# Reading a nanobody interface with a BrnT family toxin

The target is a bacterial toxin of the BrnT family, and the sequence used may cover just one domain.

Target sequence: MEFEWDDNKRLKNIERHGLDFLDVWQLFDGDYIKGPAKLGEGGEERFLITGMIHGLYVTGVFTMRGTVTRVISLRRARNNERREHEEIHGS

Starting nanobody (VHH, 122 residues): EVQLQASGGGLVQAGGSLRLSCAASGSISDGDELAWYRQSPGKERELVAKSSVDVTTLADSVKGRFTISNDAAKNTVDLQMNSLKPEDTAVYYCNASKYRLIAGLLIVRRVWGQGTQVTVSS

The predicted pose of the binder on its target:
């Protein structure tokens, strides 16, 4: 899977959330849940992924650019997102 | 639960061939994908080849040299590697992606086999 991002947003995401887009591959390598997200500006389709990075539950916002996965943001999973992952995939 | 066992790695000279085999124990459905990934020192793990029912995908760097084959009756996926180059040196991993749709959500389980070392000498 190939990833891309705006590097200024990567740096801001580290500052704000302590999560680096460079680690995003971990989110897809383990068990995850893909769900719909609100549309981006201009009607761009987006999706949510809830999984794990470095043992933390993380939710990311993504869009597709052809076959490349564009990373919009990474944040710690909300309590309901973590519980959903635990229920579906187990602990 | 599915478990994966990879075999067939080793040391080979440039221009040579190797065949990797991945055997899955447990149930594999038509919508599931079997794949080979590799990871070179200091690099991210990358997709090499993936196969499901009637669809195969090869990374651009291995097209024309590698072939993936899938035997549903034996629950195996093999990677035939020809015309090997030193840059193909890596640990190769077998992977299964199991997909399920529940209430509009795509549920993805990712199962990884142990890696097998492939070393291509010049």
């Amino acid at each position: 899977m190939e990833f891309e991002w705006d590097d200024n947003k990567r740096l801001k995401n580290i500052e704000r959330h302590g999560l680096d887009f460079l680690d995003v591959w971990q989110l897809f390598d383990g068990d995850y849940i893909k769900g719909p997200a609100k549309l981006g500006e201009g009607g761009e389709e987006r999706f949510l992924i809830t999984g794990m990075i470095h043992g933390l539950y993380v939710t990311g916002v993504f869009t597709m650019r052809g076959t490349v996965t564009r990373v919009i943001s990474l944040r710690r999973a909300r309590n309901n997102e973590r519980r959903e992952h635990e229920e579906i995939h187990g602990s | 639960e599915v478990q994966l066992q990879a075999s067939g790695g080793g040391l080979v000279q440039a221009g040579g061939s190797l065949r990797l085999s991945c055997a899955a124990s447990g149930s594999i459905s038509d919508g599931d994908e079997l794949a080979w990934y590799r990871q070179s020192p200091g690099k991210e793990r990358e997709l090499v080849a993936k196969s499901s029912v009637d669809v195969t995908t090869l990374a651009d760097s291995v097209k024309g040299r590698f072939t993936i084959s899938n035997d549903a009756a034996k629950n195996t996926v093999d990677l035939q590697m020809n015309s090997l180059k030193p840059e193909d040196t890596a640990v190769y991993y077998c992977n299964a992606s199991k997909y399920r749709l529940i209430a509009g959500l795509l549920i993805v389980r990712r199962v990884w086999g142990q890696g097998t070392q492939v070393t291509v000498s010049s």

Numbering runs sequentially along each chain, not by an antibody scheme. All structures and binding effects here come from computation, not measurement.

The target's site runs from helical Phe28 and Asp29, through the loop residues Gly30 and Asp31, into a strand spanning Tyr32 to Pro36. Glu84, Ile88 and His89 add a helical patch. The nanobody lays its CDR3 along this strand, with Leu106 and Val108 making backbone hydrogen bonds to it. From the framework, Arg45 forms a salt bridge with the target's Asp29, and Trp112 hydrogen-bonds to that residue's backbone.

Each step makes one or two swaps in the template, the best design so far, and is judged against it.

## 1. Gly104 and Ile107

What happens when CDR3 takes Gly104 to Ile and Ile107 to Met?

Result: The variant comes out behind in the prediction. Ile104 rests against the target's Pro36, which glycine only grazed. Met107 keeps the target's Ile88 and reaches His89, but loses Ile33. That loss may matter, as may the reduced flexibility at 104.

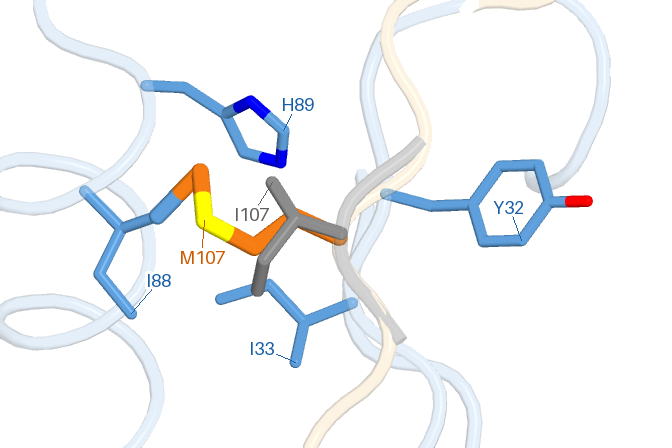
Ile107 to Met, with the old side chain gray, the new one orange and the target's Tyr32, Ile33, Ile88 and His89 blue. Only one of the repeated predictions is pictured each time, with dashes for its possible hydrogen bonds; the text goes by what most predictions agree on, which may be fewer bonds.

## 2. Ile107 and Val108

How does CDR3 respond to Ile107 to Tyr with Val108 to Ile?

Result: It ranks far lower. Tyr107 retains the target's Ile33 and Ile88 and adds a hydrogen bond to Glu84, while Ile108 preserves valine's contacts with Tyr32. However, the binder's Leu105 loses touch with Ile33. The extra bulk may displace the loop, at a cost the new bond cannot repay.

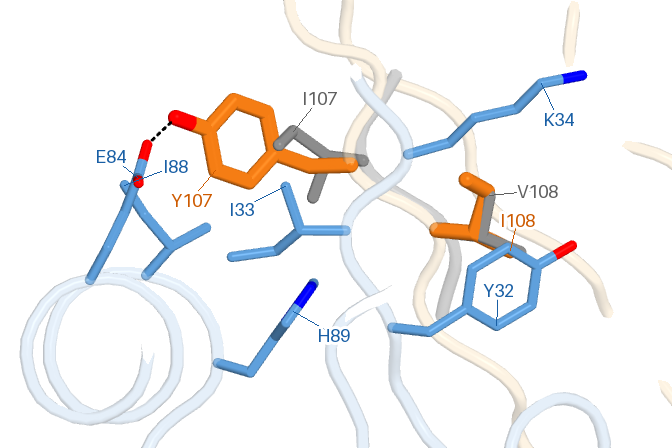
Ile107 to Tyr and Val108 to Ile, with the target's Tyr32, Ile33, Lys34, Glu84, Ile88 and His89.

## 3. Arg110

What does Arg110 to Asn do on its own in CDR3?

Result: This is a better predicted binder and becomes the template. Asparagine gives up arginine's salt bridge with the target's Asp29 and its contact with Tyr32. It keeps the hydrogen bonds to Phe28 and Asp31 and gains one to the backbone of Gly30. A short amide seems well suited to the backbone groups exposed at this turn.

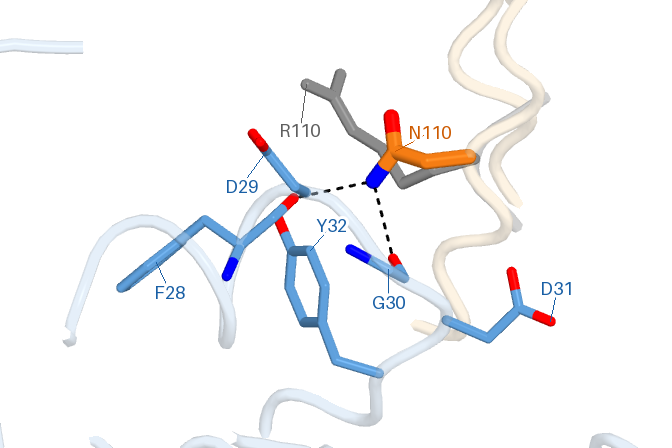
Arg110 to Asn, beside target residues Phe28 through Tyr32.

## 4. Arg100 and Arg109

Where do Arg100 to Lys and Arg109 to Leu, both in CDR3, leave the design?

Result: It falls far behind in the prediction. Arg100 only brushed the target's Ile88, and lysine finds no lasting partner. Leu109 touches the target's Asp31 and His89 but cannot form arginine's salt bridge. Placing a hydrocarbon beside the Asp31 carboxylate is the likelier cost, though neither swap is tested alone.

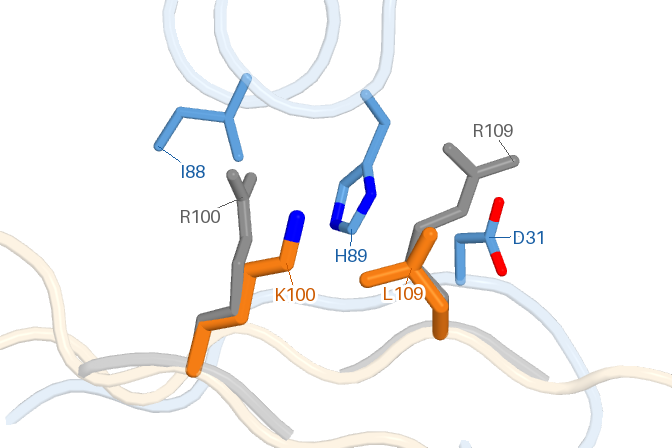
Arg109 to Leu and Arg100 to Lys, with the target's Asp31, Ile88 and His89.

## 5. Leu106 and Asn110

What follows from Leu106 to Trp and Asn110 to Arg in CDR3?

Result: The pair gives a much poorer predicted binder. Trp106 holds the backbone bond to the target's Lys34 but loses leucine's packing against it. Arg110 regains the target's Tyr32, drops the Gly30 hydrogen bond and does not recover its Asp29 salt bridge. Step 3 already counts against arginine, and tryptophan may add to the cost.

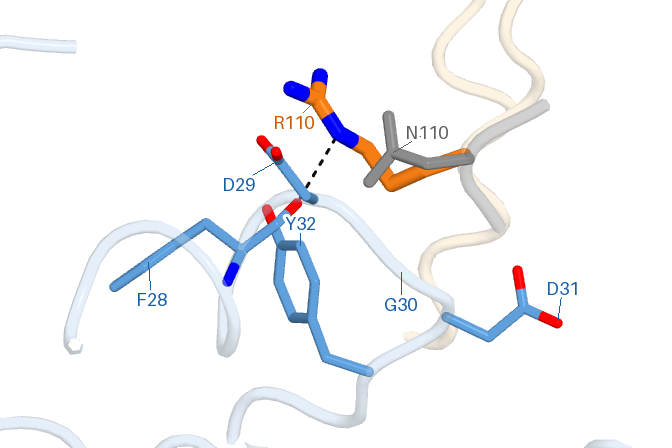
Asn110 to Arg, beside target residues Phe28 through Tyr32.

## 6. Leu58 and Arg109

What about Leu58 to Tyr in CDR2, together with Arg109 to Lys in CDR3?

Result: The variant ranks about level, so the template stays. Neither side chain at 58 engages the target consistently. Lys109 reproduces arginine's packing and salt bridge with the target's Asp31, suggesting that either positive group can serve.

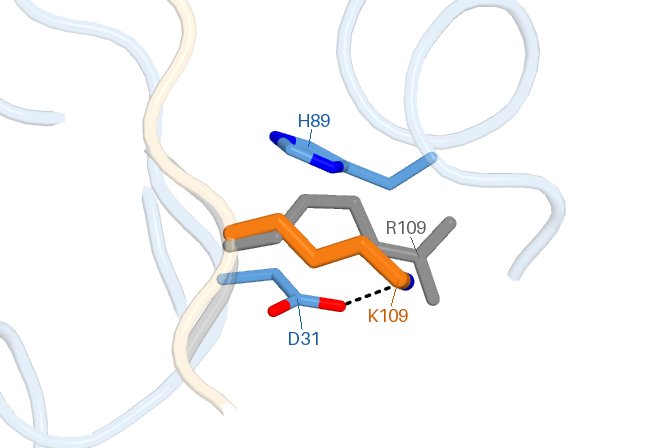
Arg109 to Lys, with the target's Asp31 and His89.

## 7. Leu105 and Ile107

How do the CDR3 swaps Leu105 to Ile and Ile107 to Val fare?

Result: The prediction puts them far behind. Ile105 still meets the target's Ile33, but Val107, one carbon shorter than isoleucine, reaches only Ile88. As in step 1, position 107 no longer links the target's strand and helix. That is a plausible cost, though altered branching at 105 may contribute.

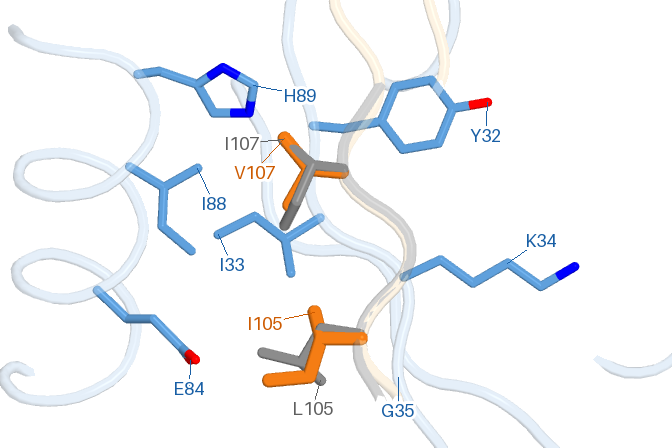
Ile107 to Val and Leu105 to Ile, with the target's Tyr32 through Gly35, Glu84, Ile88 and His89.

## 8. Leu105 and Val108

What is the effect of Leu105 to His with Val108 to Ile in CDR3?

Result: This design ranks much lower. It cannot be placed reliably on the target, so its contacts are unknown. In the template, Leu105 covers the target's Ile33 and Val108 lies against Tyr32. Polar histidine may suit Ile33 poorly, but Ile108 also featured in step 2 and remains a suspect.

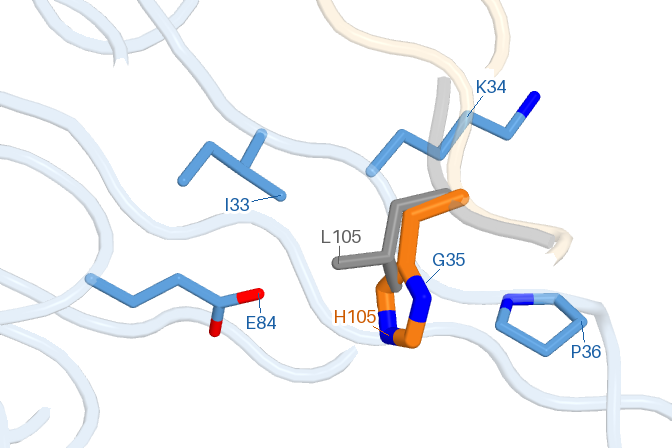
Leu105 to His, with the target's Ile33 through Pro36 and Glu84.

## 9. Val53

Does Val53 to Ala, in CDR2, make a difference?

Result: Predicted binding is essentially unchanged, and the template stands. Neither residue makes sustained contact with the target, so removing two methyl groups probably leaves the interface undisturbed.

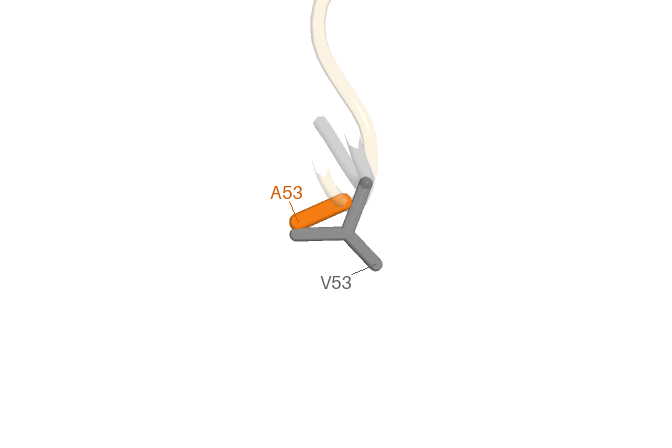
Val53 to Ala, with no target residue near enough to draw.

## 10. Leu105 and Asn110

What comes of Leu105 to Pro and Asn110 to Thr in CDR3?

Result: The outcome is a far poorer predicted binder. With no trustworthy pose, we can only reason from the template. Proline constrains the backbone where leucine met the target's Ile33, and threonine lacks the amide that bonds to the target's Phe28 and Gly30. Either could be responsible.

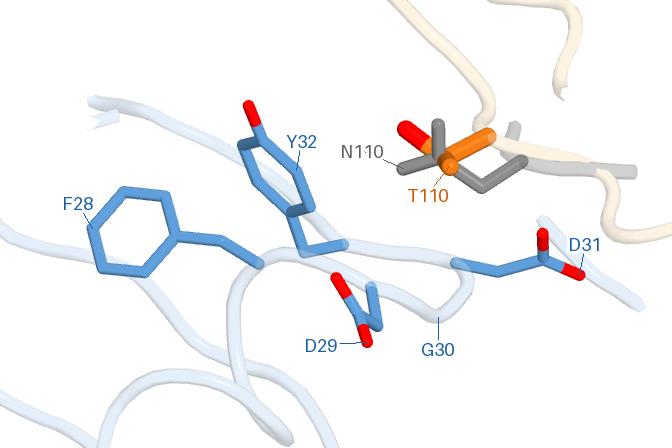
Asn110 to Thr, laid onto the earlier design's pose beside target residues Phe28 through Tyr32.

## 11. Leu106 and Val108

How does the design take Leu106 to Val and Val108 to Tyr in CDR3?

Result: It ranks far below the template. Its position on the target is uncertain. These two residues normally pair backbone to backbone with the target's Lys34 and Tyr32. Valine and tyrosine can both form strands, so side-chain fit is the likelier problem: less reach at 106, more bulk at 108, or both.

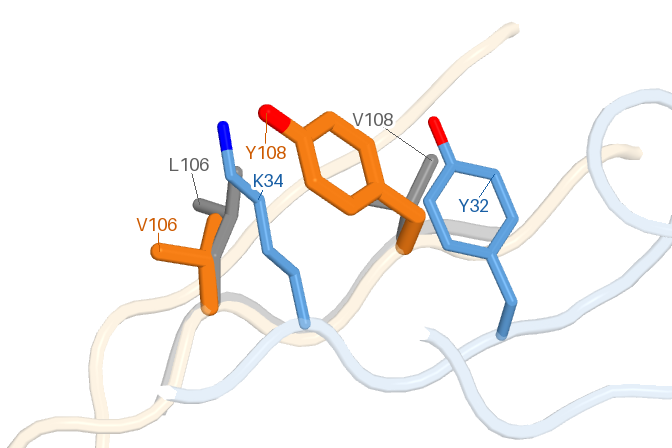
Val108 to Tyr and Leu106 to Val, with the target's Tyr32 and Lys34.

## 12. Leu105 and Val108

What if CDR3 carries Leu105 to Ser and Val108 to Ser?

Result: The variant comes out well behind in the prediction. No dependable binding arrangement emerges. Small, polar serines would offer little of the nonpolar surface that leucine and valine present to the target's Ile33 and Tyr32, which may explain the drop.

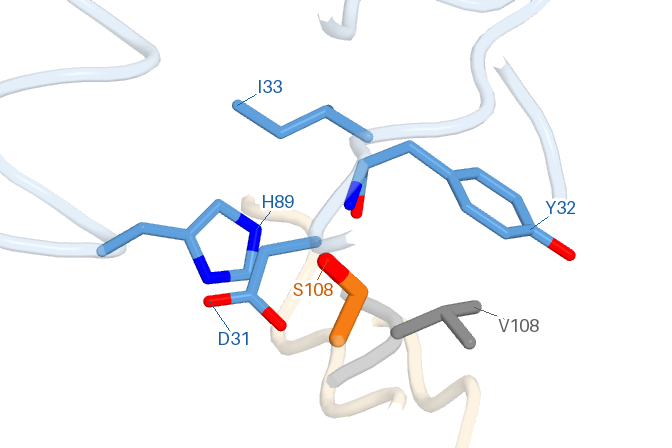
Val108 to Ser, laid onto the earlier design's pose with the target's Asp31, Tyr32, Ile33 and His89.

## 13. Leu105 and Arg109

Where does Leu105 to Ile with Arg109 to Asn, both in CDR3, rank?

Result: It ranks lower. Ile105 only skims the target from Ile33 to Pro36, and the binder's Ile107 also loses Ile33. Asn109 replaces the salt bridge to the target's Asp31 with a hydrogen bond. Looser packing and the missing charge are both plausible causes.

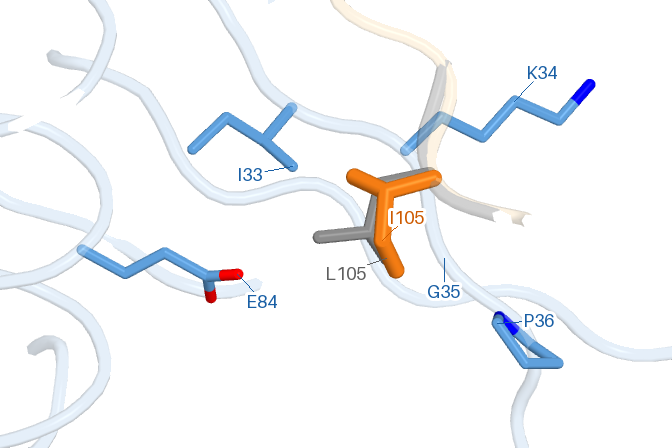
Leu105 to Ile, with the target's Ile33 through Pro36 and Glu84.

## 14. Asn110

What does the single CDR3 swap Asn110 to Leu bring?

Result: Leucine makes a much poorer predicted binder. The complex cannot be modelled with confidence. Leucine is close to asparagine in size, but its side chain cannot hydrogen-bond to the target's Phe28 or Gly30. With step 3, this suggests that polar bonding to the backbone matters here.

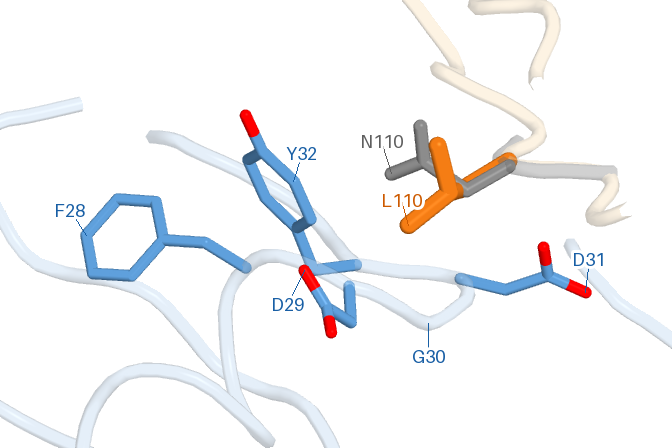
Asn110 to Leu, laid onto the earlier design's pose beside target residues Phe28 through Tyr32.

## 15. Gly104 and Val108

How do Gly104 to Pro and Val108 to Tyr play out in CDR3?

Result: Together they rank far lower. The pose is too doubtful to read contacts from. Proline would stiffen the loop near the target's Pro36, and tyrosine might crowd its Tyr32. Step 11 also involved Tyr108, but neither step isolates it.

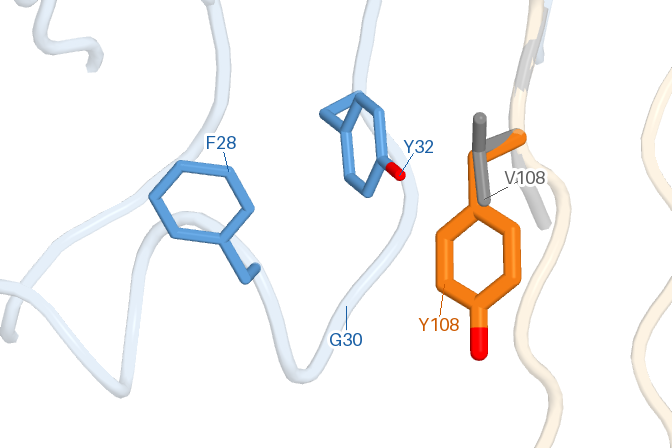
Val108 to Tyr, with the target's Phe28, Gly30 and Tyr32.

## 16. Ile102 and Arg109

What happens with Ile102 to Leu and Arg109 to Lys in CDR3?

Result: The variant comes out ahead in the prediction, and both swaps enter the template. Leu102 settles against the target's Ile88, where isoleucine had no stable contact. Lys109 maintains the salt bridge with the target's Asp31. Since step 6 included lysine with little net change, the new hydrophobic contact is the likelier source of the gain, although Leu102 is never tested alone.

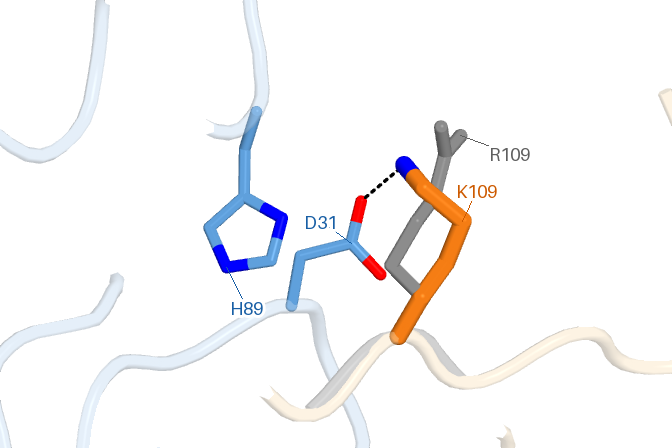
Arg109 to Lys, with the target's Asp31 and His89.

## What this target wants

The best design comes from step 16 and carries Ile102 to Leu, Arg109 to Lys and Arg110 to Asn. It is a better predicted binder than the start, with a confidently modelled interface.

Final sequence: EVQLQASGGGLVQAGGSLRLSCAASGSISDGDELAWYRQSPGKERELVAKSSVDVTTLADSVKGRFTISNDAAKNTVDLQMNSLKPEDTAVYYCNASKYRLLAGLLIVKNVWGQGTQVTVSS

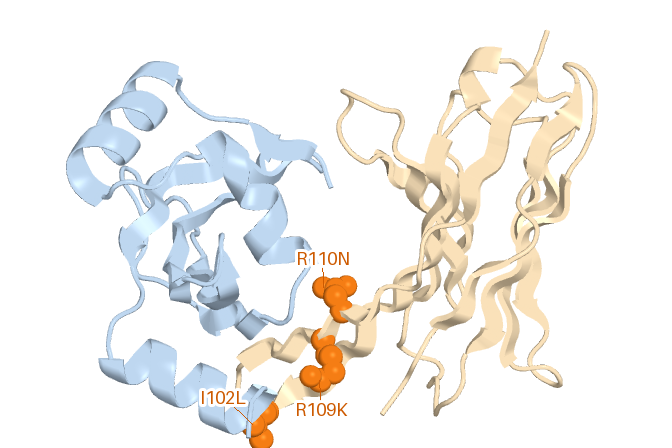
The final complex, with the target pale blue, the binder pale orange and side chains that differ from the start as orange spheres.

The predictions favor a CDR3 that pairs with the target's strand, with the binder's Leu106 bonded to Lys34 and Val108 to Tyr32. Medium-sized aliphatic side chains supply the packing: Leu105 against the target's Ile33, Leu102 against Ile88, and Ile107 across both.

At the acidic turn, they favor a positive charge at binder position 109, lysine or arginine, facing the target's Asp31. Position 110 does best with asparagine, bonded to the target's Phe28 and Gly30 backbone. Framework Arg45 and Trp112 hold the target's Asp29, though neither is varied, while the CDR2 swaps appear to matter little.

The predictions argue against arginine or leucine at 110 and, less directly, against losing the charge at 109. Every variant altered within positions 104 to 108 ranks lower, whether with aromatics, prolines, polar residues or close aliphatic relatives. Those swaps all come in pairs, so the caution applies to the stretch more firmly than to any one residue.